# Side-chain substitutions in a minibinder for a pentapeptide repeat protein

The target is a pentapeptide repeat-containing protein from Bacillota, or possibly one domain of it: MIRIESHIEPTILDISSLVGAKLDNLYLHRAILIGQNLQNASLIKTDLRGAELDSANLSNTDLSESSLIVAFIENANLSNARLVNARLIGACLNNANLEYADLTGADIGGTNFKGAKLFGAKLLCHRINEAIFEGTYFDEYTKWPQEFDPISKGAILVDKKQINK

The starting design is a helical minibinder of 81 residues: MSIEEMRERRKESMERARELLEEFPDRSDRRLLKMLMQMMEQFERAEESGASEETLNEIEEAFRDMMETMIKELKERRERQ

In silico complex, binder last:
């Protein structure tokens, strides 16, 4: 059994590991998951509002339709994560790894991406003009909405082709 | 609720957060203090970056809920002493 602590109420799961776990449709409001390994987990439609996910490994997770409103996700690994239609309003993604993450349809109003890596990520999302991209890294494969200029918002284009030569 | 009423609620919430920071006397509350500081910083960054009134209200509403939980925890801790 695994016990997930929270500032609200703990969640007890009849599982042996969070890795690859099916955690869909759960109430994980203000859950404490700092540094935890959740790689490959499914978190579809899970309530993670205000959750502490700092330094967590969320690589290859499915967070589609989850609520991450004001969640703390600093230094987390979200590489290859699916955040399709996720609610990220006011979330802290400072220094997070979002390489190849899919944020299609997500709501990023007020989301902080400072220091985050968006290489190859899909940012076809809502309220992108209200997100913080100062000091955010992206490359030529990052997909942005039409008419959005990430450089004007302080994001930094990284040309990896020049580095390899 | 009117835009002016929403702005007043946001001002009240930020002032309550500031007051909580000044009332944190114990180092054992360090994590709660850190979370409160992060909440205030994130709100300020969103405001400075031009977030809409709708976005700021959504963030404030979520922070207010978290602050009420912190206040409850602090009161319970004091009553146990």
């Amino acid at each position: 059994m695994i016990r997930i602590e929270s500032h609200i109420e703990p969640t007890i799961l009849d599982i042996s590991s969070l890795v690859g776990a099916k955690l869909d449709n759960l109430y994980l409001h203000r859950a404490i998951l700092i540094g935890q390994n959740l790689q490959n987990a499914s978190l579809i439609k899970t309530d993670l509002r205000g959750a502490e996910l700092d330094s967590a490994n969320l690589s290859n997770t499915d967070l589609s339709e989850s609520s991450l409103i004001v969640a703390f996700i600093e230094n987390a690994n979200l590489s290859n994560a699916r955040l399709v239609n996720a609610r990220l309003i006011g979330a802290c993604l400072n220094n997070a790894n979002l390489e190849y993450a899919d944020l299609t349809g997500a709501d990023i109003g007020g989301t902080n991406f400072k220091g985050a890596k968006l290489f190859g990520a899909k940012l076809l999302c809502h309220r992108i003009n209200e997100a913080i991209f100062e000091g955010t890294y992206f490359d030529e494969y990052t997909k942005w909405p039409q008419e959005f200029d990430p450089i004007s918002k302080g994001a930094i284009l990284v040309d990896k082709k020049q580095i390899n030569k | 609720m009117s835009i002016e009423e929403m702005r007043e609620r946001r001002k009240e919430s930020m002032e309550r957060a500031r007051e909580l920071l000044e009332e944190f006397p114990d180092r054992s509350d360090r994590r709660l203090l850190k979370m409160l500081m992060q909440m205030m910083e994130q709100f300020e960054r969103a405001e400075e970056s031009g977030a809409s009134e709708e976005t700021l209200n959504e963030i404030e509403e979520a922070f207010r809920d978290m602050m009420e939980t912190m206040i409850k925890e602090l009161k319970e801790r004091r009553e146990r002493q």

The site consists mostly of target loops, running from H7 and R30 through E52, V70 and F72 to G90, R127 and the helical E130. The binder meets it with helices 2 and 3 and their connecting loop. All structures and outcomes here are computational predictions, and none comes from an assay. Each variant is made from, and compared with, the best design so far, called the template.

## M to N at position 39, S to H at 49, F to I at 63

With N39, H49 and I63 included, the binder is predicted to outbind the starting design. In helix 2, M39 only rests against target F72, whereas N39 also touches target V70 and hydrogen-bonds to its backbone and to target R30. H49 settles against target I132, while I63 in helix 3 gives up a contact with V70. The amide plausibly suits this partly polar spot, though its effect is not isolated. All three substitutions enter the template.

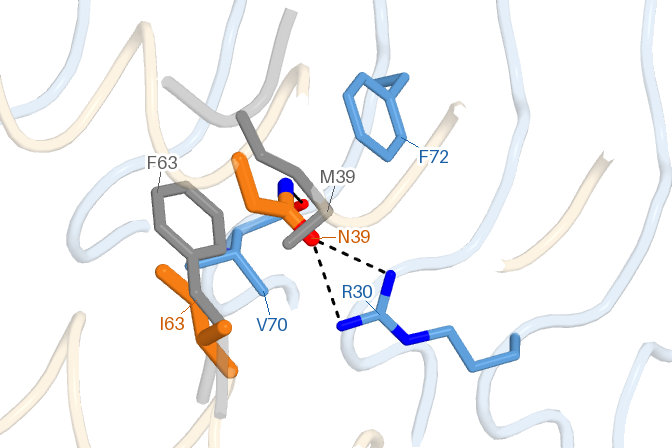
M to N at position 39 and F to I at 63 near target R30, V70 and F72, with old side chains gray, new ones orange and target residues blue. Each close-up shows one of several predicted models, with close polar atoms joined by dashes; only those that persist from model to model count as bonds in the text.

## R to M at position 31, R to H at 45, E to D at 54

The predicted effect of M31, H45 and D54 is a looser hold. Binder R31, in helix 2, lies against target H7 and forms a salt bridge with target E52; methionine does neither. H45 gains contacts with target N112 and I132, apparently too little to compensate, and D54 remains peripheral.

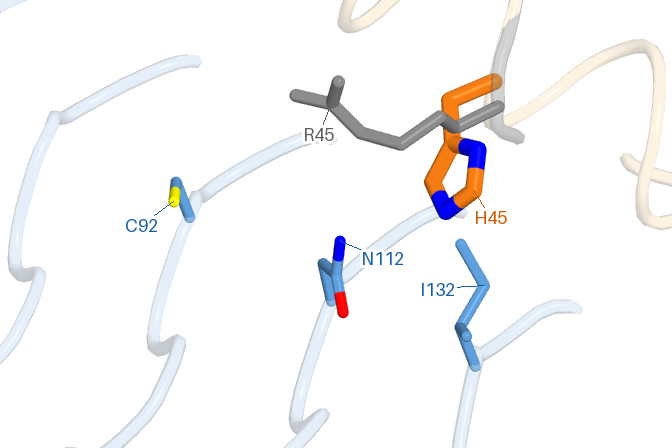
R to H at position 45, with target C92, N112 and I132.

## L to R at position 32, S to D at 52

Against the target, the R32 and D52 form performs far worse than the template in prediction. The binder adopts a different pose, with R32 pairing with target E52 where leucine touched target H7. Binder S52, in the loop, hydrogen-bonds to target E130 through both backbone and side chain. Aspartate loses these bonds, perhaps through repulsion between carboxylates.

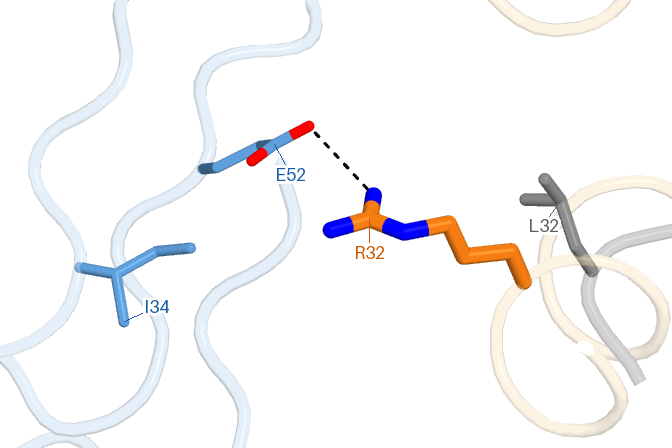
L to R at position 32, with target I34 and E52 and the old binder laid onto the new pose.

## N to M at position 39, S to T at 52, D to N at 65

Together, M39, T52 and N65 push predicted binding downward. T52 preserves the bonds to target E130, and N65 adds one to target R30. The return to methionine, however, removes the hydrogen bonds from position 39 to target R30 and V70, which seems the likeliest cost.

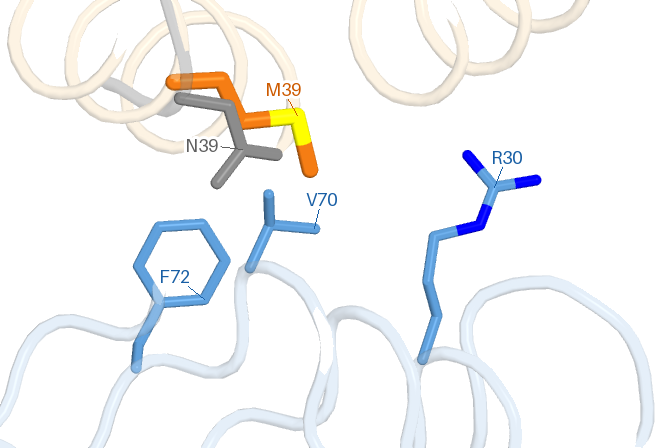
N to M at position 39, with target R30, V70 and F72.

## M to A at position 35, Q to F at 42, R to Y at 77

The predicted affinity of the A35, F42 and Y77 variant falls sharply. In helix 2, M35 covers target E52 and F72, which alanine is too short to do. The pose shifts, and F42 lies against target I132, without the glutamine's hydrogen bonds to target G110 and N112. Y77 makes no lasting contact. Lost packing at position 35 may be what unsettles the pose.

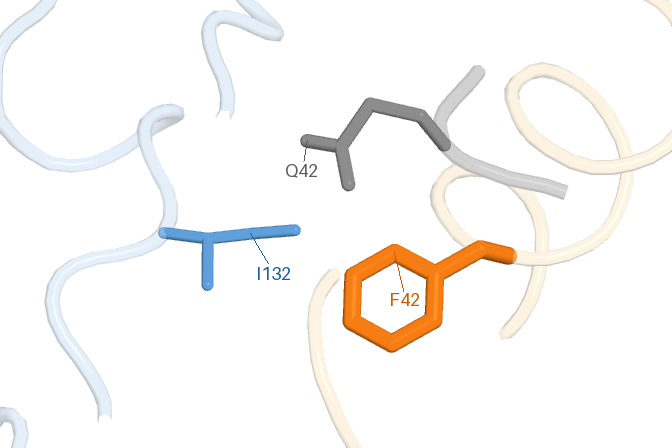
Q to F at position 42, with target I132 and the old binder laid onto the new pose.

## Q to K at position 38, M to V at 40

With K38 and V40 present, the binder is expected to outbind the template. Both lie in helix 2: lysine rests on target F72 as glutamine did, and position 40 stays off the target. The contacts do not explain the gain. Both substitutions are carried forward.

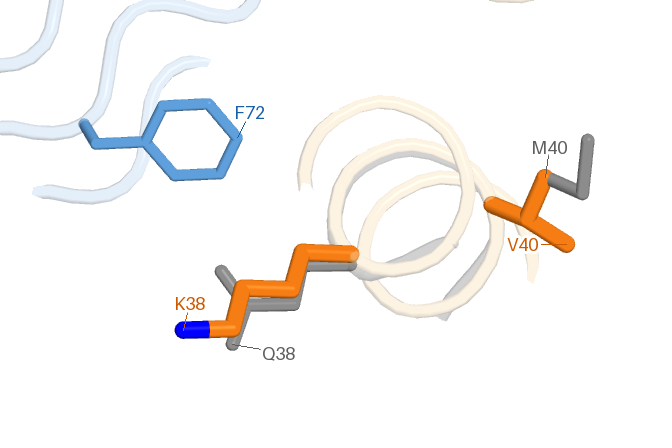
Q to K at position 38 and M to V at 40, with target F72.

## R to K at position 31, L to F at 32, T to E at 69

The modelled effect of K31, F32 and E69 is a much looser hold. Lysine keeps the charge but not the contacts with target H7 and E52, suggesting that charge alone is insufficient. F32 also leaves H7, and binder N39 loses target V70 and F72. E69, in helix 3, newly touches target I8.

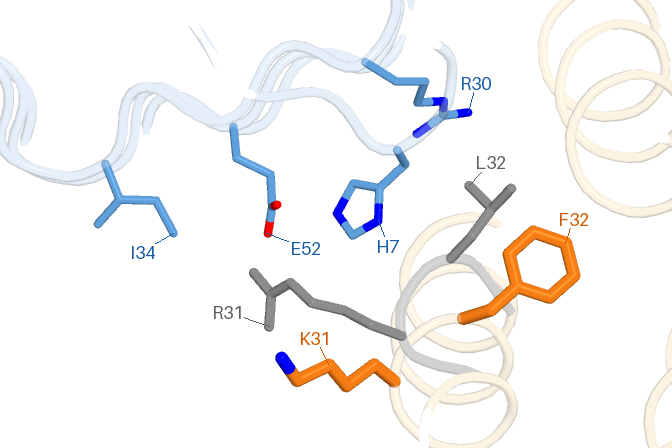
R to K at position 31 and L to F at 32, with target H7, R30, I34 and E52.

## Q to E at position 42, A to V at 51

The E42 and V51 form performs worse than the template in prediction. Glutamate trades contact with target G90 for C92 and a hydrogen bond to N112, while V51 in the loop touches target E130. Partly burying a charge may be costly, but the contacts leave the cause open.

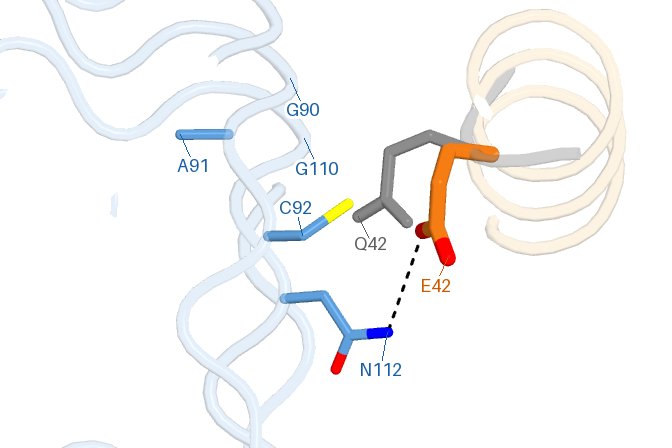
Q to E at position 42, with target G90, C92, G110 and N112.

## M to Y at position 35, N to D at 39, M to D at 66

Y35, D39 and D66 drive predicted binding steeply downward. Tyrosine keeps the methionine's contacts and adds target I34 and D54, and both aspartates form salt bridges with target R30. Yet D39 loses target V70 and F72, and unlike asparagine it cannot donate a hydrogen bond to a backbone carbonyl. Crowding acids around one arginine may also be unfavorable.

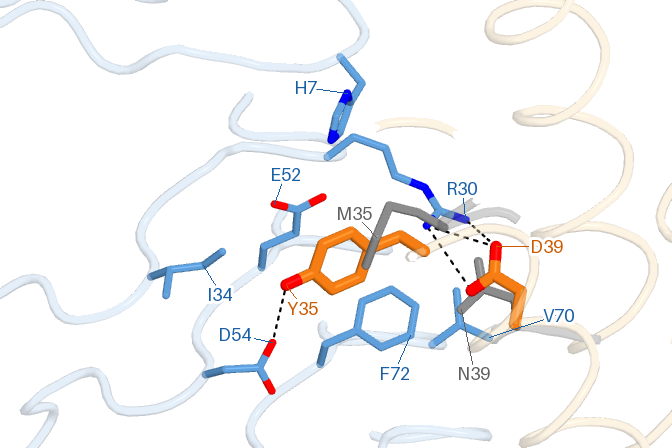
M to Y at position 35 and N to D at 39, with target R30, I34, E52, D54, V70 and F72.

## R to Y at position 31, T to V at 55

The Y31 and V55 variant's predicted affinity is about maintained, and the template stands. Tyrosine touches target H7 and hydrogen-bonds to target E52, so reaching both may matter more than charge. In helix 3, V55 still rests on target G109 but loses the threonine's bonds to R127 and E130, while binder E54 gains a salt bridge with R127.

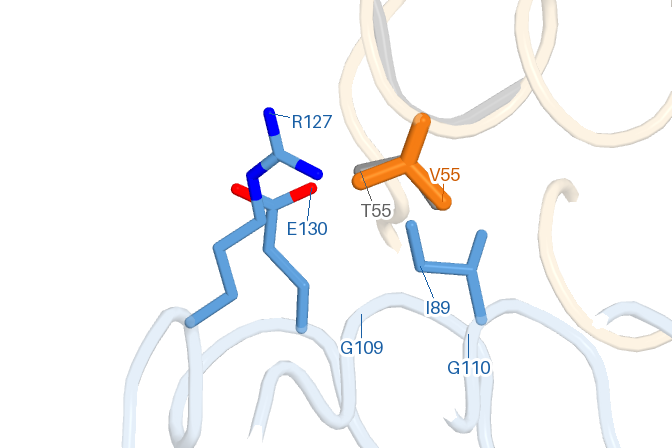
T to V at position 55, with target G109, R127 and E130.

## L to M at position 32, L to M at 36, A to L at 62

With M32, M36 and L62 included, the binder is predicted to underperform the template. M32 keeps contact with target H7, and M36 loses only a marginal one with target R30. In helix 3, A62 sits on target V70; leucine also reaches target R49 and I69, and may crowd a close fit.

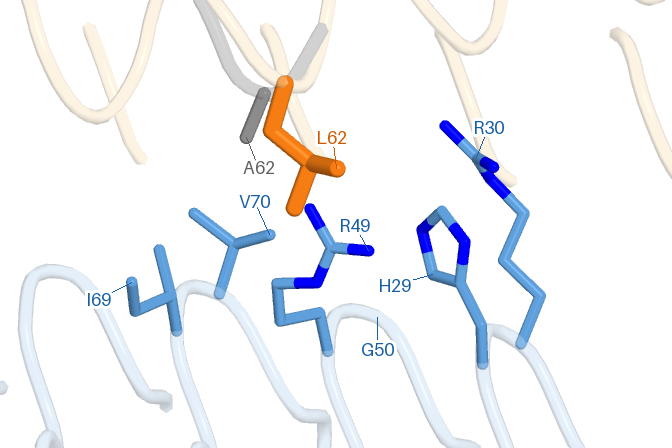
A to L at position 62, with target R49, I69 and V70.

## R to K at position 7, Q to F at 42, M to S at 66

The predicted effect of K7, F42 and S66 is a tighter hold. F42 exchanges target G90 for V70, F72 and C92, a nonpolar patch suited to an aromatic ring. Its earlier placement against I132 came with A35 and a shifted pose. S66, in helix 3, gives up target I8 but hydrogen-bonds to target R30, and K7 in helix 1 makes no steady contact. All three join the template, their contributions unresolved.

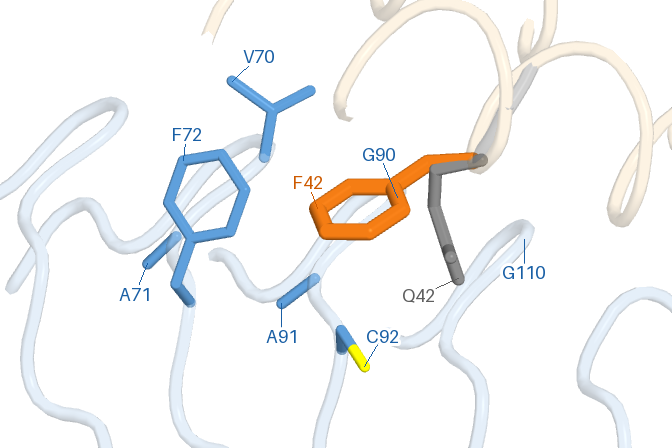
Q to F at position 42, with target V70, F72, G90 and C92.

## S to L at position 28, A to E at 51, E to L at 54

The L28, E51 and L54 form performs far worse than the template in prediction. Neither leucine holds the target, though the residues they replace only grazed it. E51 pairs with target R127, but the pose shifts and binder N39 loses its hydrogen bonds. The new salt bridge may come at the expense of the wider fit.

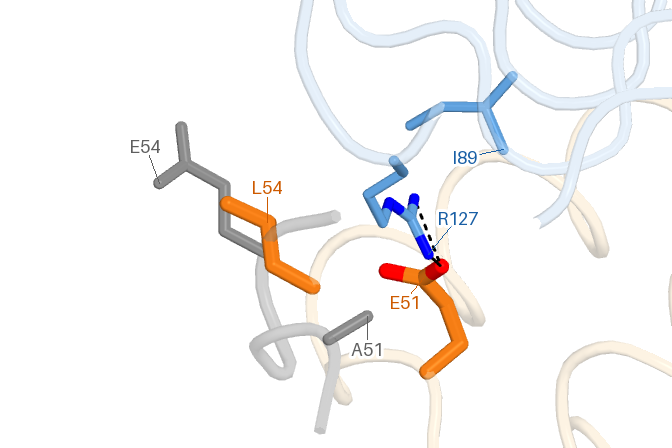
A to E at position 51 and E to L at 54, with target I89 and R127 and the old binder laid onto the new pose.

## L to K at position 32, S to V at 52

K32 and V52 leave predicted binding essentially where it was, and neither is kept. Lysine still touches target H7 and adds a bond to its backbone. Valine rests on target E130 and retains the backbone hydrogen bond, suggesting that the serine hydroxyl is dispensable.

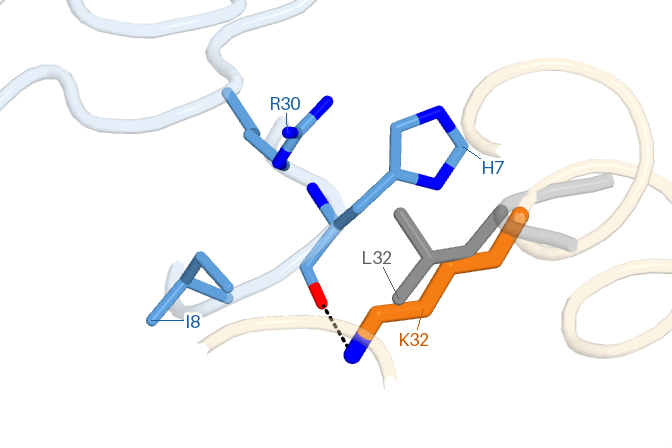
L to K at position 32, with target H7, I8 and R30.

## L to F at position 32, R to N at 45, E to D at 54

The F32, N45 and D54 variant's computed affinity is about maintained, so the template is unchanged. Here F32 touches target H7, I8 and R30, while binder R31 loses H7 and N45 draws back from target I132. These changes may offset each other. F32 and D54 thus seem unlikely to explain the earlier declines alone.

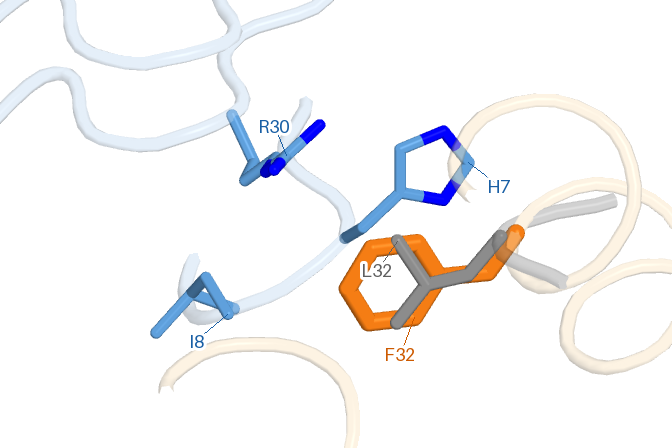
L to F at position 32, with target H7, I8 and R30.

## D to T at position 26, T to E at 69, E to L at 73

With T26, E69 and L73 present, the binder is expected to underperform the template. None of the replaced residues contacts the target steadily. E69 reaches target I8, L73 grazes target H7, and T26 stays clear in its loop. These contacts do not account for the decline.

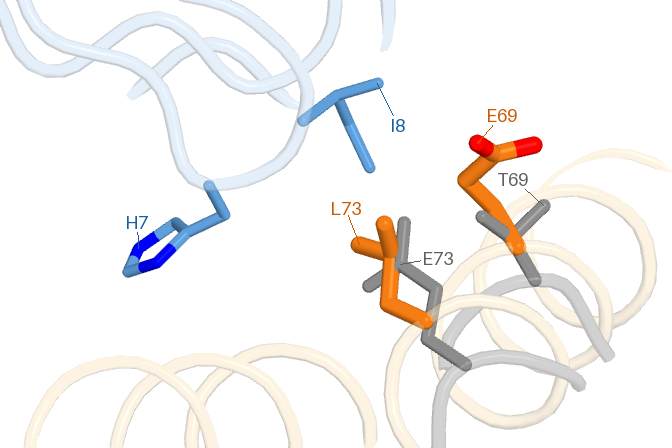
T to E at position 69 and E to L at 73, with target H7 and I8.

## What the target asks of a binder

The best design carries K7, K38, N39, V40, F42, H49, I63 and S66, and is predicted, with a confidently modelled interface, to bind far better than the start: MSIEEMKERRKESMERARELLEEFPDRSDRRLLKMLMKNVEFFERAEEHGASEETLNEIEEAIRDSMETMIKELKERRERQ

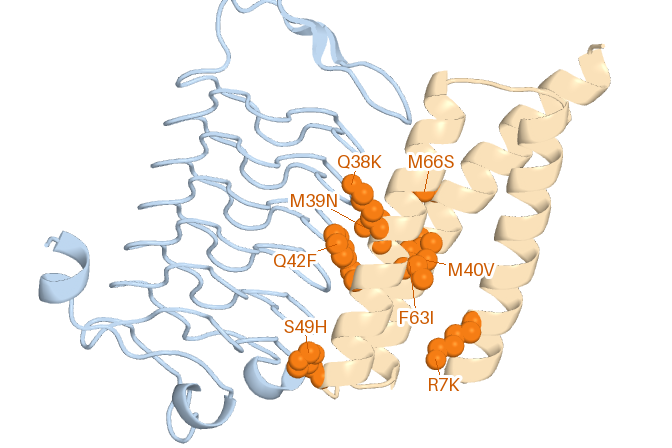
The final complex, with the target pale blue, the binder pale orange and side chains that differ from the start as orange spheres.

The predictions favor a binder that covers target V70 and F72, using M35, K38 and F42 from helix 2 and I59 and a small A62 from helix 3. Beside this patch, they favor neutral hydrogen-bonding groups: N39 for target R30 and the V70 backbone, and S66 for R30. At one end, binder position 31 should reach target H7 and E52, as arginine and tyrosine do. At the other, binder E58 pairs with target R87 and R127, and a small uncharged residue at binder position 52 keeps its backbone bonded to target E130. Position 32 accepts varied side chains.

The predictions disfavor variants with acids at binder positions 39, 42, 51, 52, 66 or 69, methionine or lysine at 31, alanine at 35 or leucine at 62, although each was tried only alongside other substitutions. New salt bridges are best avoided where they displace the contacts around target V70 and F72.